Interviewer: The target is a PilZ domain-containing protein from Novosphingobium: MLVKRAAGHEGNSWGAAPRGPVITATYRRGVLRAKVSVSELTCRSARIDSMDAVKPGMLVWITLPGLEARPATVDWTSGFTAGLSFEAPLHPAILDAILDGRIGSVH

The starting nanobody, numbered sequentially along its chain, is: DVQLVESGGGLVQAGGSLGLSCAASGTIFRINVMGWYRQAPGKQREMVATSTSRGVTNYADSAKGRFTISRDNAKNTVYLQMNSLKPEDTAVYYCNYQAPLEGGDVADYWGQGTQVTVSS

Computed backbone of the complex, before any changes:
Amino acid sequence: MLVKRAAGHEGNSWGAAPRGPVITATYRRGVLRAKVSVSELTCRSARIDSMDAVKPGMLVWITLPGLEARPATVDWTSGFTAGLSFEAPLHPAILDAILDGRIGSVH
Amino acid sequence: DVQLVESGGGLVQAGGSLGLSCAASGTIFRINVMGWYRQAPGKQREMVATSTSRGVTNYADSAKGRFTISRDNAKNTVYLQMNSLKPEDTAVYYCNYQAPLEGGDVADYWGQGTQVTVSS
């Protein structure tokens, strides 16, 4: 059972903090490799927070838990936060497994 | 493995144009990113332009408006049209091929490089 974060729910405003689960992913741009926080993950898009300064239009690779690396394009930026569009969408069942923490489970 | 063969480099006057090409052979990945990087003497290798297998392109600020990347997926070949060349574009230009590996890493394959020299 996911513990309800009353302070997080009450303290969240539109656009201020990421909503929903936060996932650690492997990130690559050119020769730079890093771990990033992924949030607001959909079949076609994600929000990332990283120390890498990117611009709209840049290509990155993102490796979500249990998946191969996939290319994505930076759609927008705000400071060290960026929105990505995936070149190829995630299957809905895979998205659900990631968000539920089931990727890498033996069951 | 992927093998890359570049061609099209050479000497050109400032303001001139060159076209580069790079053909990939060997193990070809459906999902890949091909592109061009360059390295001038004493400098780090830097991205110039990339194109995904679906045709999404990305350019360095120094290349925007002057260089155009395109690709022919049937030939596994990427092209770089370079216009309005400047002496600061002088460098060895390397073709790059990126593809996903098992385990979540990204493989890089590099060509031997082709020299572009822009005289003033």

Designer: All structures and binding effects here come from computation, not measurement.

Interviewer: The first round is R54→I/G104→N. Going by the prediction, keep, cut or indifferent?

Designer: Cut; predicted binding worsens. Binder R54, in CDR2, meets target E87 with a salt bridge, packing and a backbone hydrogen bond, while G104, in CDR3, hydrogen-bonds through its backbone to target T63. The variant has no reliable pose. Isoleucine gives up the charge and asparagine adds bulk, so either could be responsible.

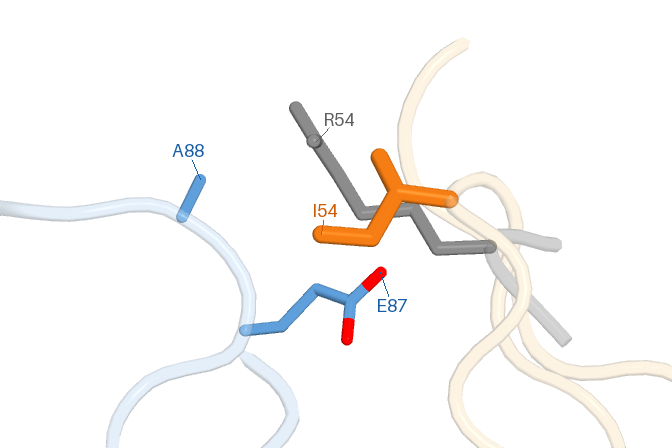
R54→I near target E87 and A88, with the old side chain gray, the new one orange and target residues blue. The close-ups each come from a single predicted structure, whose polar contacts are dashed; only those that persist from model to model count as bonds in the text.

Interviewer: True or false: V106→I is predicted to favor binding.

Designer: False; it is predicted to disfavor binding. This CDR3 valine packs against target R28 and W61 and makes a backbone hydrogen bond to R28. With just one more carbon, the placement becomes uncertain, which suggests a snug fit.

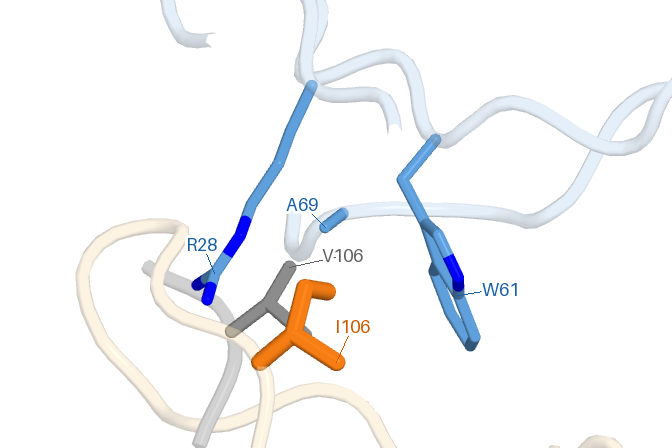
V106→I beside target R28, W61 and A69.

Interviewer: Up, down or flat: where does N58→K take predicted binding?

Designer: Down, in the prediction. Binder N58, in CDR2, only grazes target G57, M58 and L59, and the lysine variant finds no dependable pose. So little contact hardly explains the loss, though a long, positive side chain may be a poor match here.

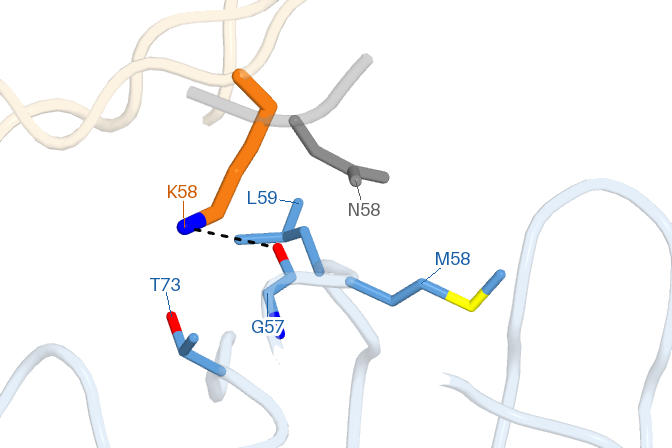
N58→K with target G57, M58, L59 and T73.

Interviewer: Is it correct that G104→Y/V106→R outperforms the running best in the model?

Designer: Incorrect; it is predicted to underperform badly. Large side chains replace the glycine bonded to target T63 and the valine resting on target R28 and W61, and no clear pose emerges. Crowding or repulsion from R28 could contribute, but this round cannot separate the swaps.

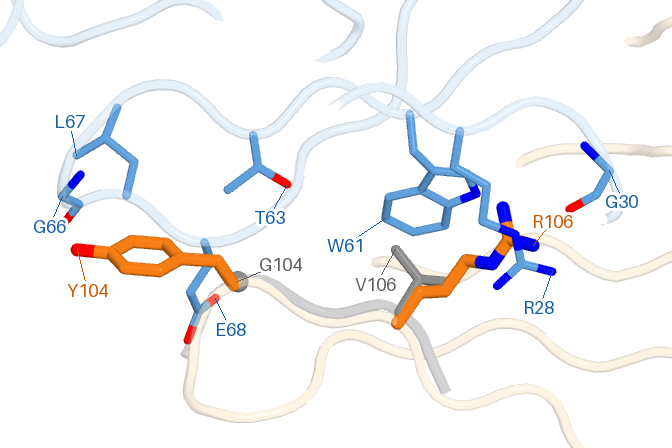
G104→Y/V106→R laid onto the earlier pose, near target R28, W61 and T63.

Interviewer: Is I31→Y expected to bind more tightly or more loosely?

Designer: More loosely, by the prediction. Binder I31, in CDR1, lies against target W61 and P71. With tyrosine, the model cannot place the nanobody reliably. A rigid ring with a polar tip may fit this nonpolar patch less well than an aliphatic side chain.

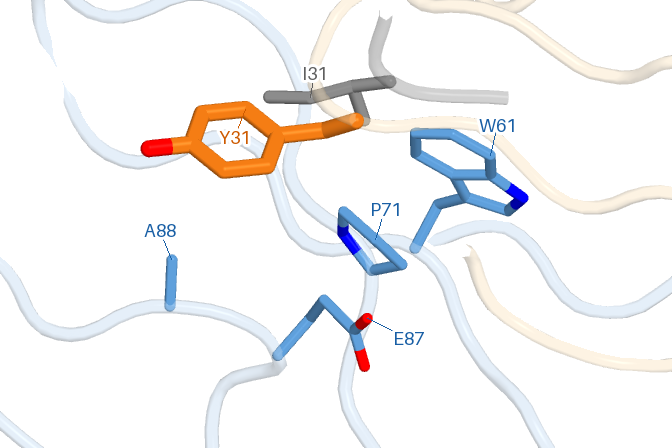
I31→Y among target W61, P71, E87 and A88.

Interviewer: What's your call on P100→L: keep, cut or indifferent?

Designer: Cut; predicted binding worsens sharply. Binder P100, in CDR3, sits against target W61. Leucine is also nonpolar, yet the pose becomes uncertain. Proline restricts the backbone, so I suspect it shapes the loop as well as touching the tryptophan.

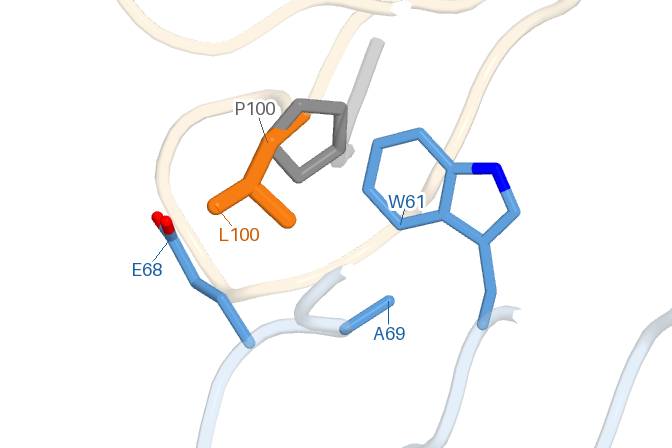
P100→L laid onto the earlier pose, beside target W61, E68 and A69.

Interviewer: True or false: the model favors Q98→W/D105→M over the running best.

Designer: False; predicted binding is far worse. In CDR3, Q98 packs against and hydrogen-bonds to target W61, and D105 forms a salt bridge with target R33. The variant has no trustworthy pose. It loses both the amide and the negative charge, and either loss might matter.

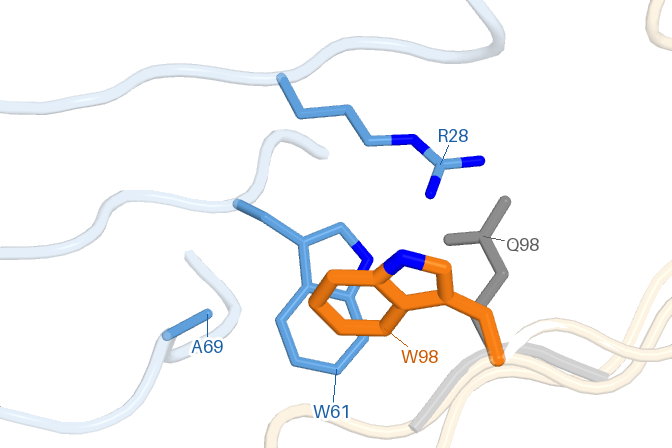
Q98→W laid onto the earlier pose, near target R28, W61 and A69.

Interviewer: G104→S on its own: up, down or flat?

Designer: Predicted binding goes down. Serine could in principle keep the backbone hydrogen bond to target T63, but the placement is no longer clear. The loop may need a bend that glycine adopts easily, or there may be no room for a side chain.

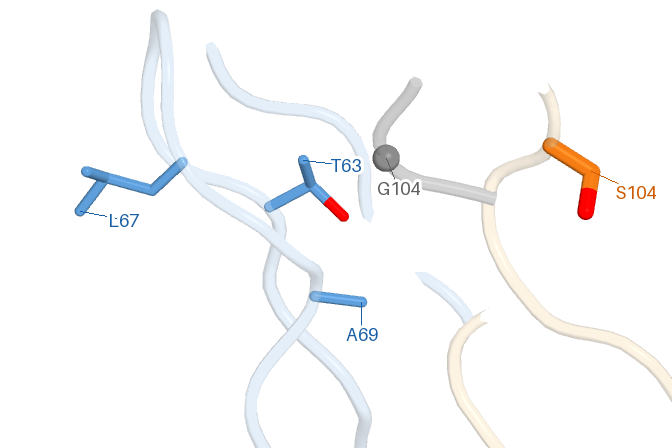
G104→S laid onto the earlier pose, with target T63, L67 and A69.

Interviewer: Would it be correct to expect P100→Y/D105→E to beat the running best?

Designer: Incorrect; its predicted binding falls far short, with no settled pose. Glutamate keeps the charge that pairs with target R33, though on a longer arm, while tyrosine replaces the proline on target W61. Losing that proline was costly before, but I cannot clear the glutamate.

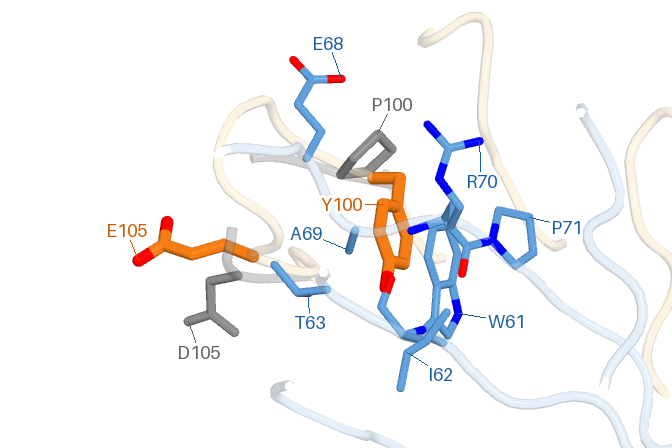
P100→Y/D105→E laid onto the earlier pose, near target W61, T63, E68 and P71.

Interviewer: Does the model have N58→D binding more tightly or more loosely?

Designer: More tightly, it predicts, so this becomes the running best. Where asparagine merely brushed the surface, binder D58 packs against target M58 and L59 and hydrogen-bonds to the backbone of L59. Aspartate is about the same size, and its carboxylate is a strong acceptor for a backbone NH. That may be why it succeeds where lysine does not.

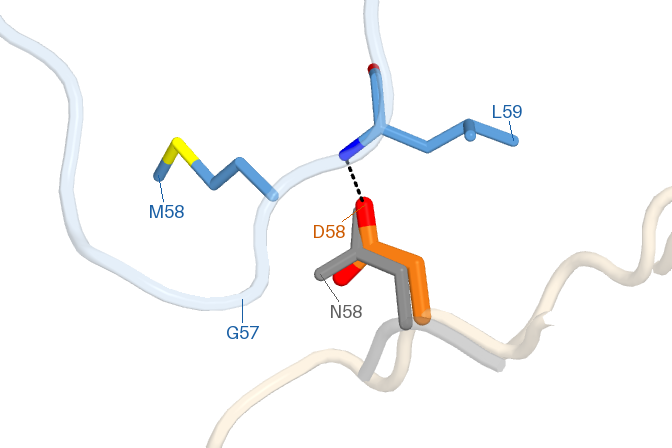
N58→D alongside target G57, M58 and L59.

Interviewer: With D58 in place, do we keep V106→D, cut it or shrug?

Designer: Cut it; predicted binding drops steeply. Binder V106 now has backbone hydrogen bonds to target R28 and R33, and still packs on R28 and W61. An acid near arginines sounds attractive, but no reliable pose results. This spot probably needs valine's compact, nonpolar shape more than a charge.

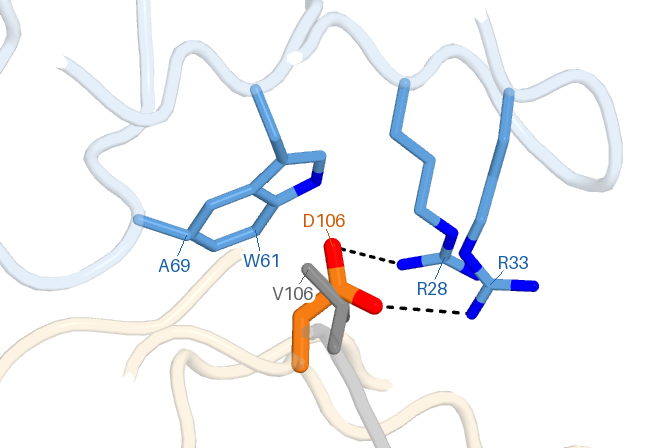
V106→D near target R28, R33, W61 and A69.

Interviewer: True or false: D58→E/P100→D should favor binding in the model.

Designer: False; it is predicted to disfavor binding strongly, and the pose is unresolved. Glutamate may overreach the bond that D58 makes to target L59, while aspartate puts a charge where proline meets target W61. Since replacing proline alone was so damaging, this says little about glutamate.

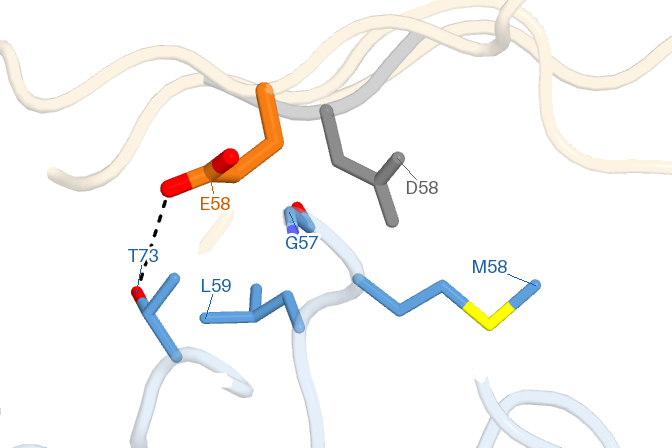
D58→E with target G57, M58, L59 and T73.

Interviewer: Now V106→R alone. Up, down or flat?

Designer: Far down, by the prediction, with no convincing placement. A long, positive side chain replaces the valine beside target R28, R33 and W61, so repulsion and crowding are both plausible. Arginine needs no help from a swap at binder position 104 to do harm.

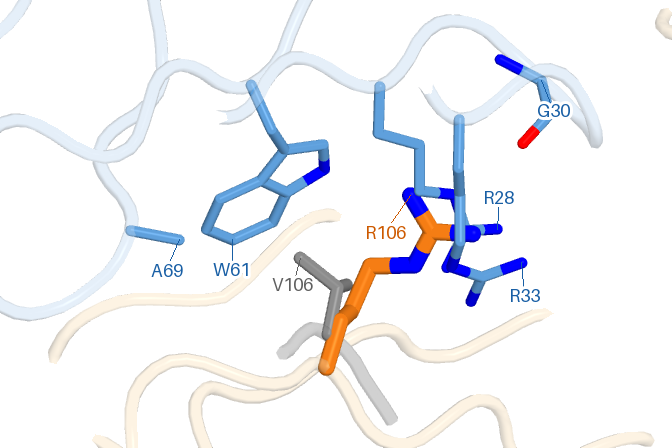
V106→R laid onto the earlier pose, among target R28, R33 and W61.

Interviewer: Is it correct that V33→N/S53→R is predicted to outdo the running best?

Designer: Incorrect; it is predicted to do much worse. Binder V33, in CDR1, nestles against target L59, W61 and P71, while S53, in CDR2, only skims target E87. The variant cannot be placed with confidence. A polar amide on that greasy patch is my suspect, though the bulky arginine could also be at fault.

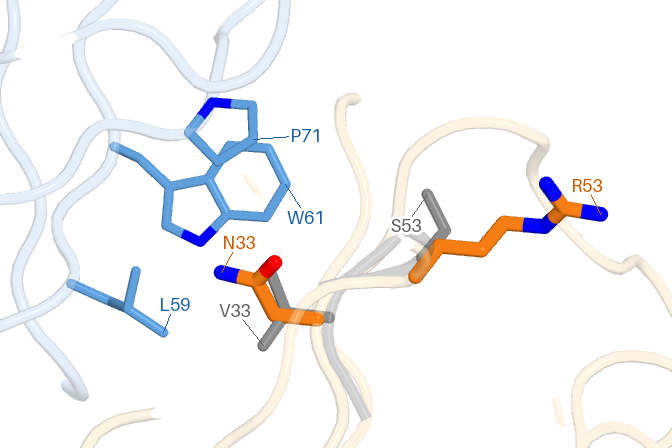
V33→N/S53→R, shown with target L59, W61 and P71.

Interviewer: For P100→M, is predicted binding tighter or looser?

Designer: Much looser, in the model. Flexible methionine might mold itself to target W61, but the pose is again uncertain. Every variant lacking this proline has fared badly, which supports a role in holding CDR3 in shape.

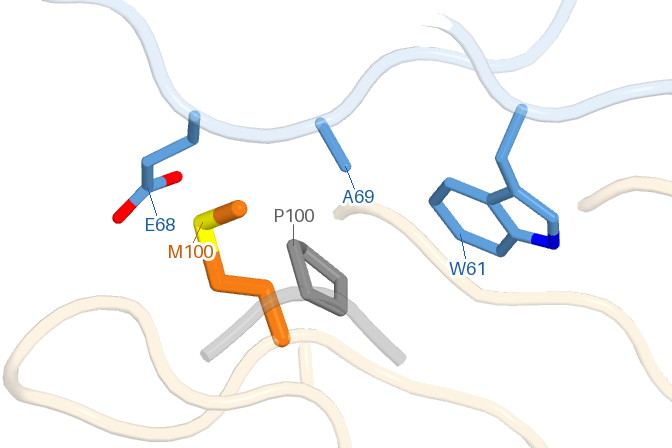
P100→M laid onto the earlier pose, next to target W61, E68 and A69.

Interviewer: Give me a call on I31→L/T50→I: keep, cut or indifferent?

Designer: Keep; predicted binding improves, and both swaps join the running best. Binder L31 stays against target P71 but gives up isoleucine's contact with W61. In CDR2, T50 hardly reaches target L59, whereas I50 packs against it. That added nonpolar contact could explain the gain, but neither swap is tested alone.

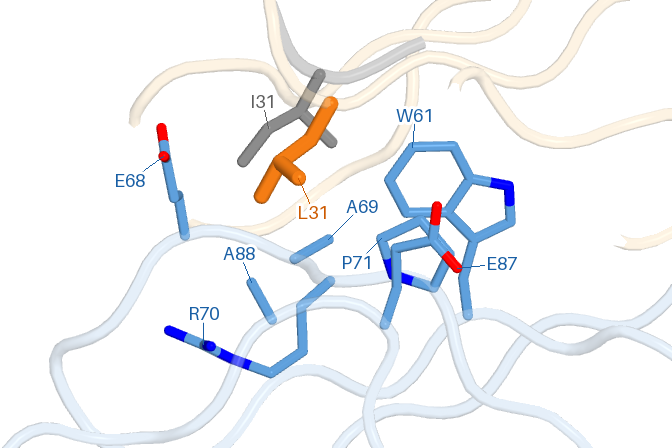
I31→L near target W61, P71, E87 and A88.

Interviewer: True or false: T52→S is expected to favor binding.

Designer: True; predicted binding improves, so it is carried forward. Binder T52, in CDR2, packs on target L59 and E87 and hydrogen-bonds to E87. Serine keeps that bond and the L59 contact, shedding only the packing on E87, while binder V33 picks up contact with L59. Removing a methyl group may let the surfaces settle together.

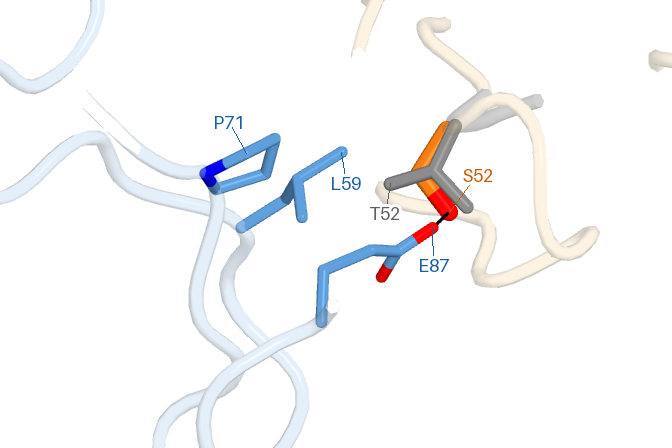
T52→S with target L59, P71 and E87.

Interviewer: Which design comes out best overall?

Designer: The one carrying I31→L/T50→I/T52→S/N58→D. It is predicted to bind far better than the start, and its modelled interface is confident.

Its sequence is: DVQLVESGGGLVQAGGSLGLSCAASGTIFRLNVMGWYRQAPGKQREMVAISSSRGVTDYADSAKGRFTISRDNAKNTVYLQMNSLKPEDTAVYYCNYQAPLEGGDVADYWGQGTQVTVSS

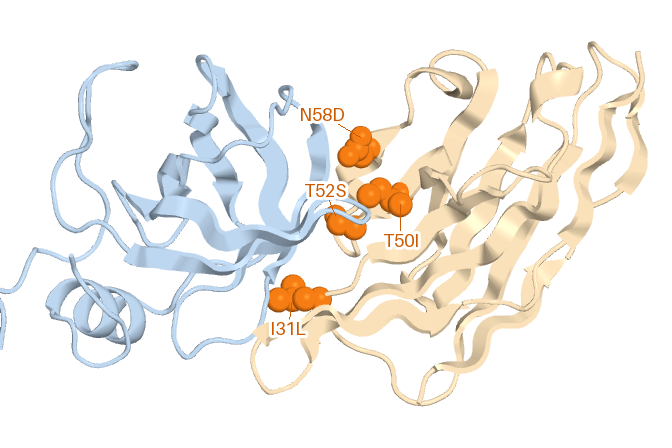
The final complex, with the target pale blue, the binder pale orange and the side chains that differ from the start as orange spheres.

Interviewer: What does this target want from a binder?

Designer: The predictions favor nonpolar cover for the target's L59, W61 and P71. Binder L31, V33 and I50 supply aliphatic side chains there, while Q98, P100 and V106 gather around W61, with Q98 adding a hydrogen bond.

Around that patch, they favor well-placed polar groups. Binder D58 offers a short acid to the backbone of target L59, and S52, a small hydroxyl, joins R54 in hydrogen-bonding to target E87. Binder D105 and D108 form salt bridges with target R33, and D108 also pairs with R28.

They also favor leaving CDR3 alone, especially P100, V106 and G104, whose backbone bonds to target T63. Avoid replacing the proline, adding a side chain at 104, or putting bulk or charge at 106. Tyrosine at 31 and lysine at 58 are disfavored too. The predicted gains come from modest changes in CDR1 and CDR2.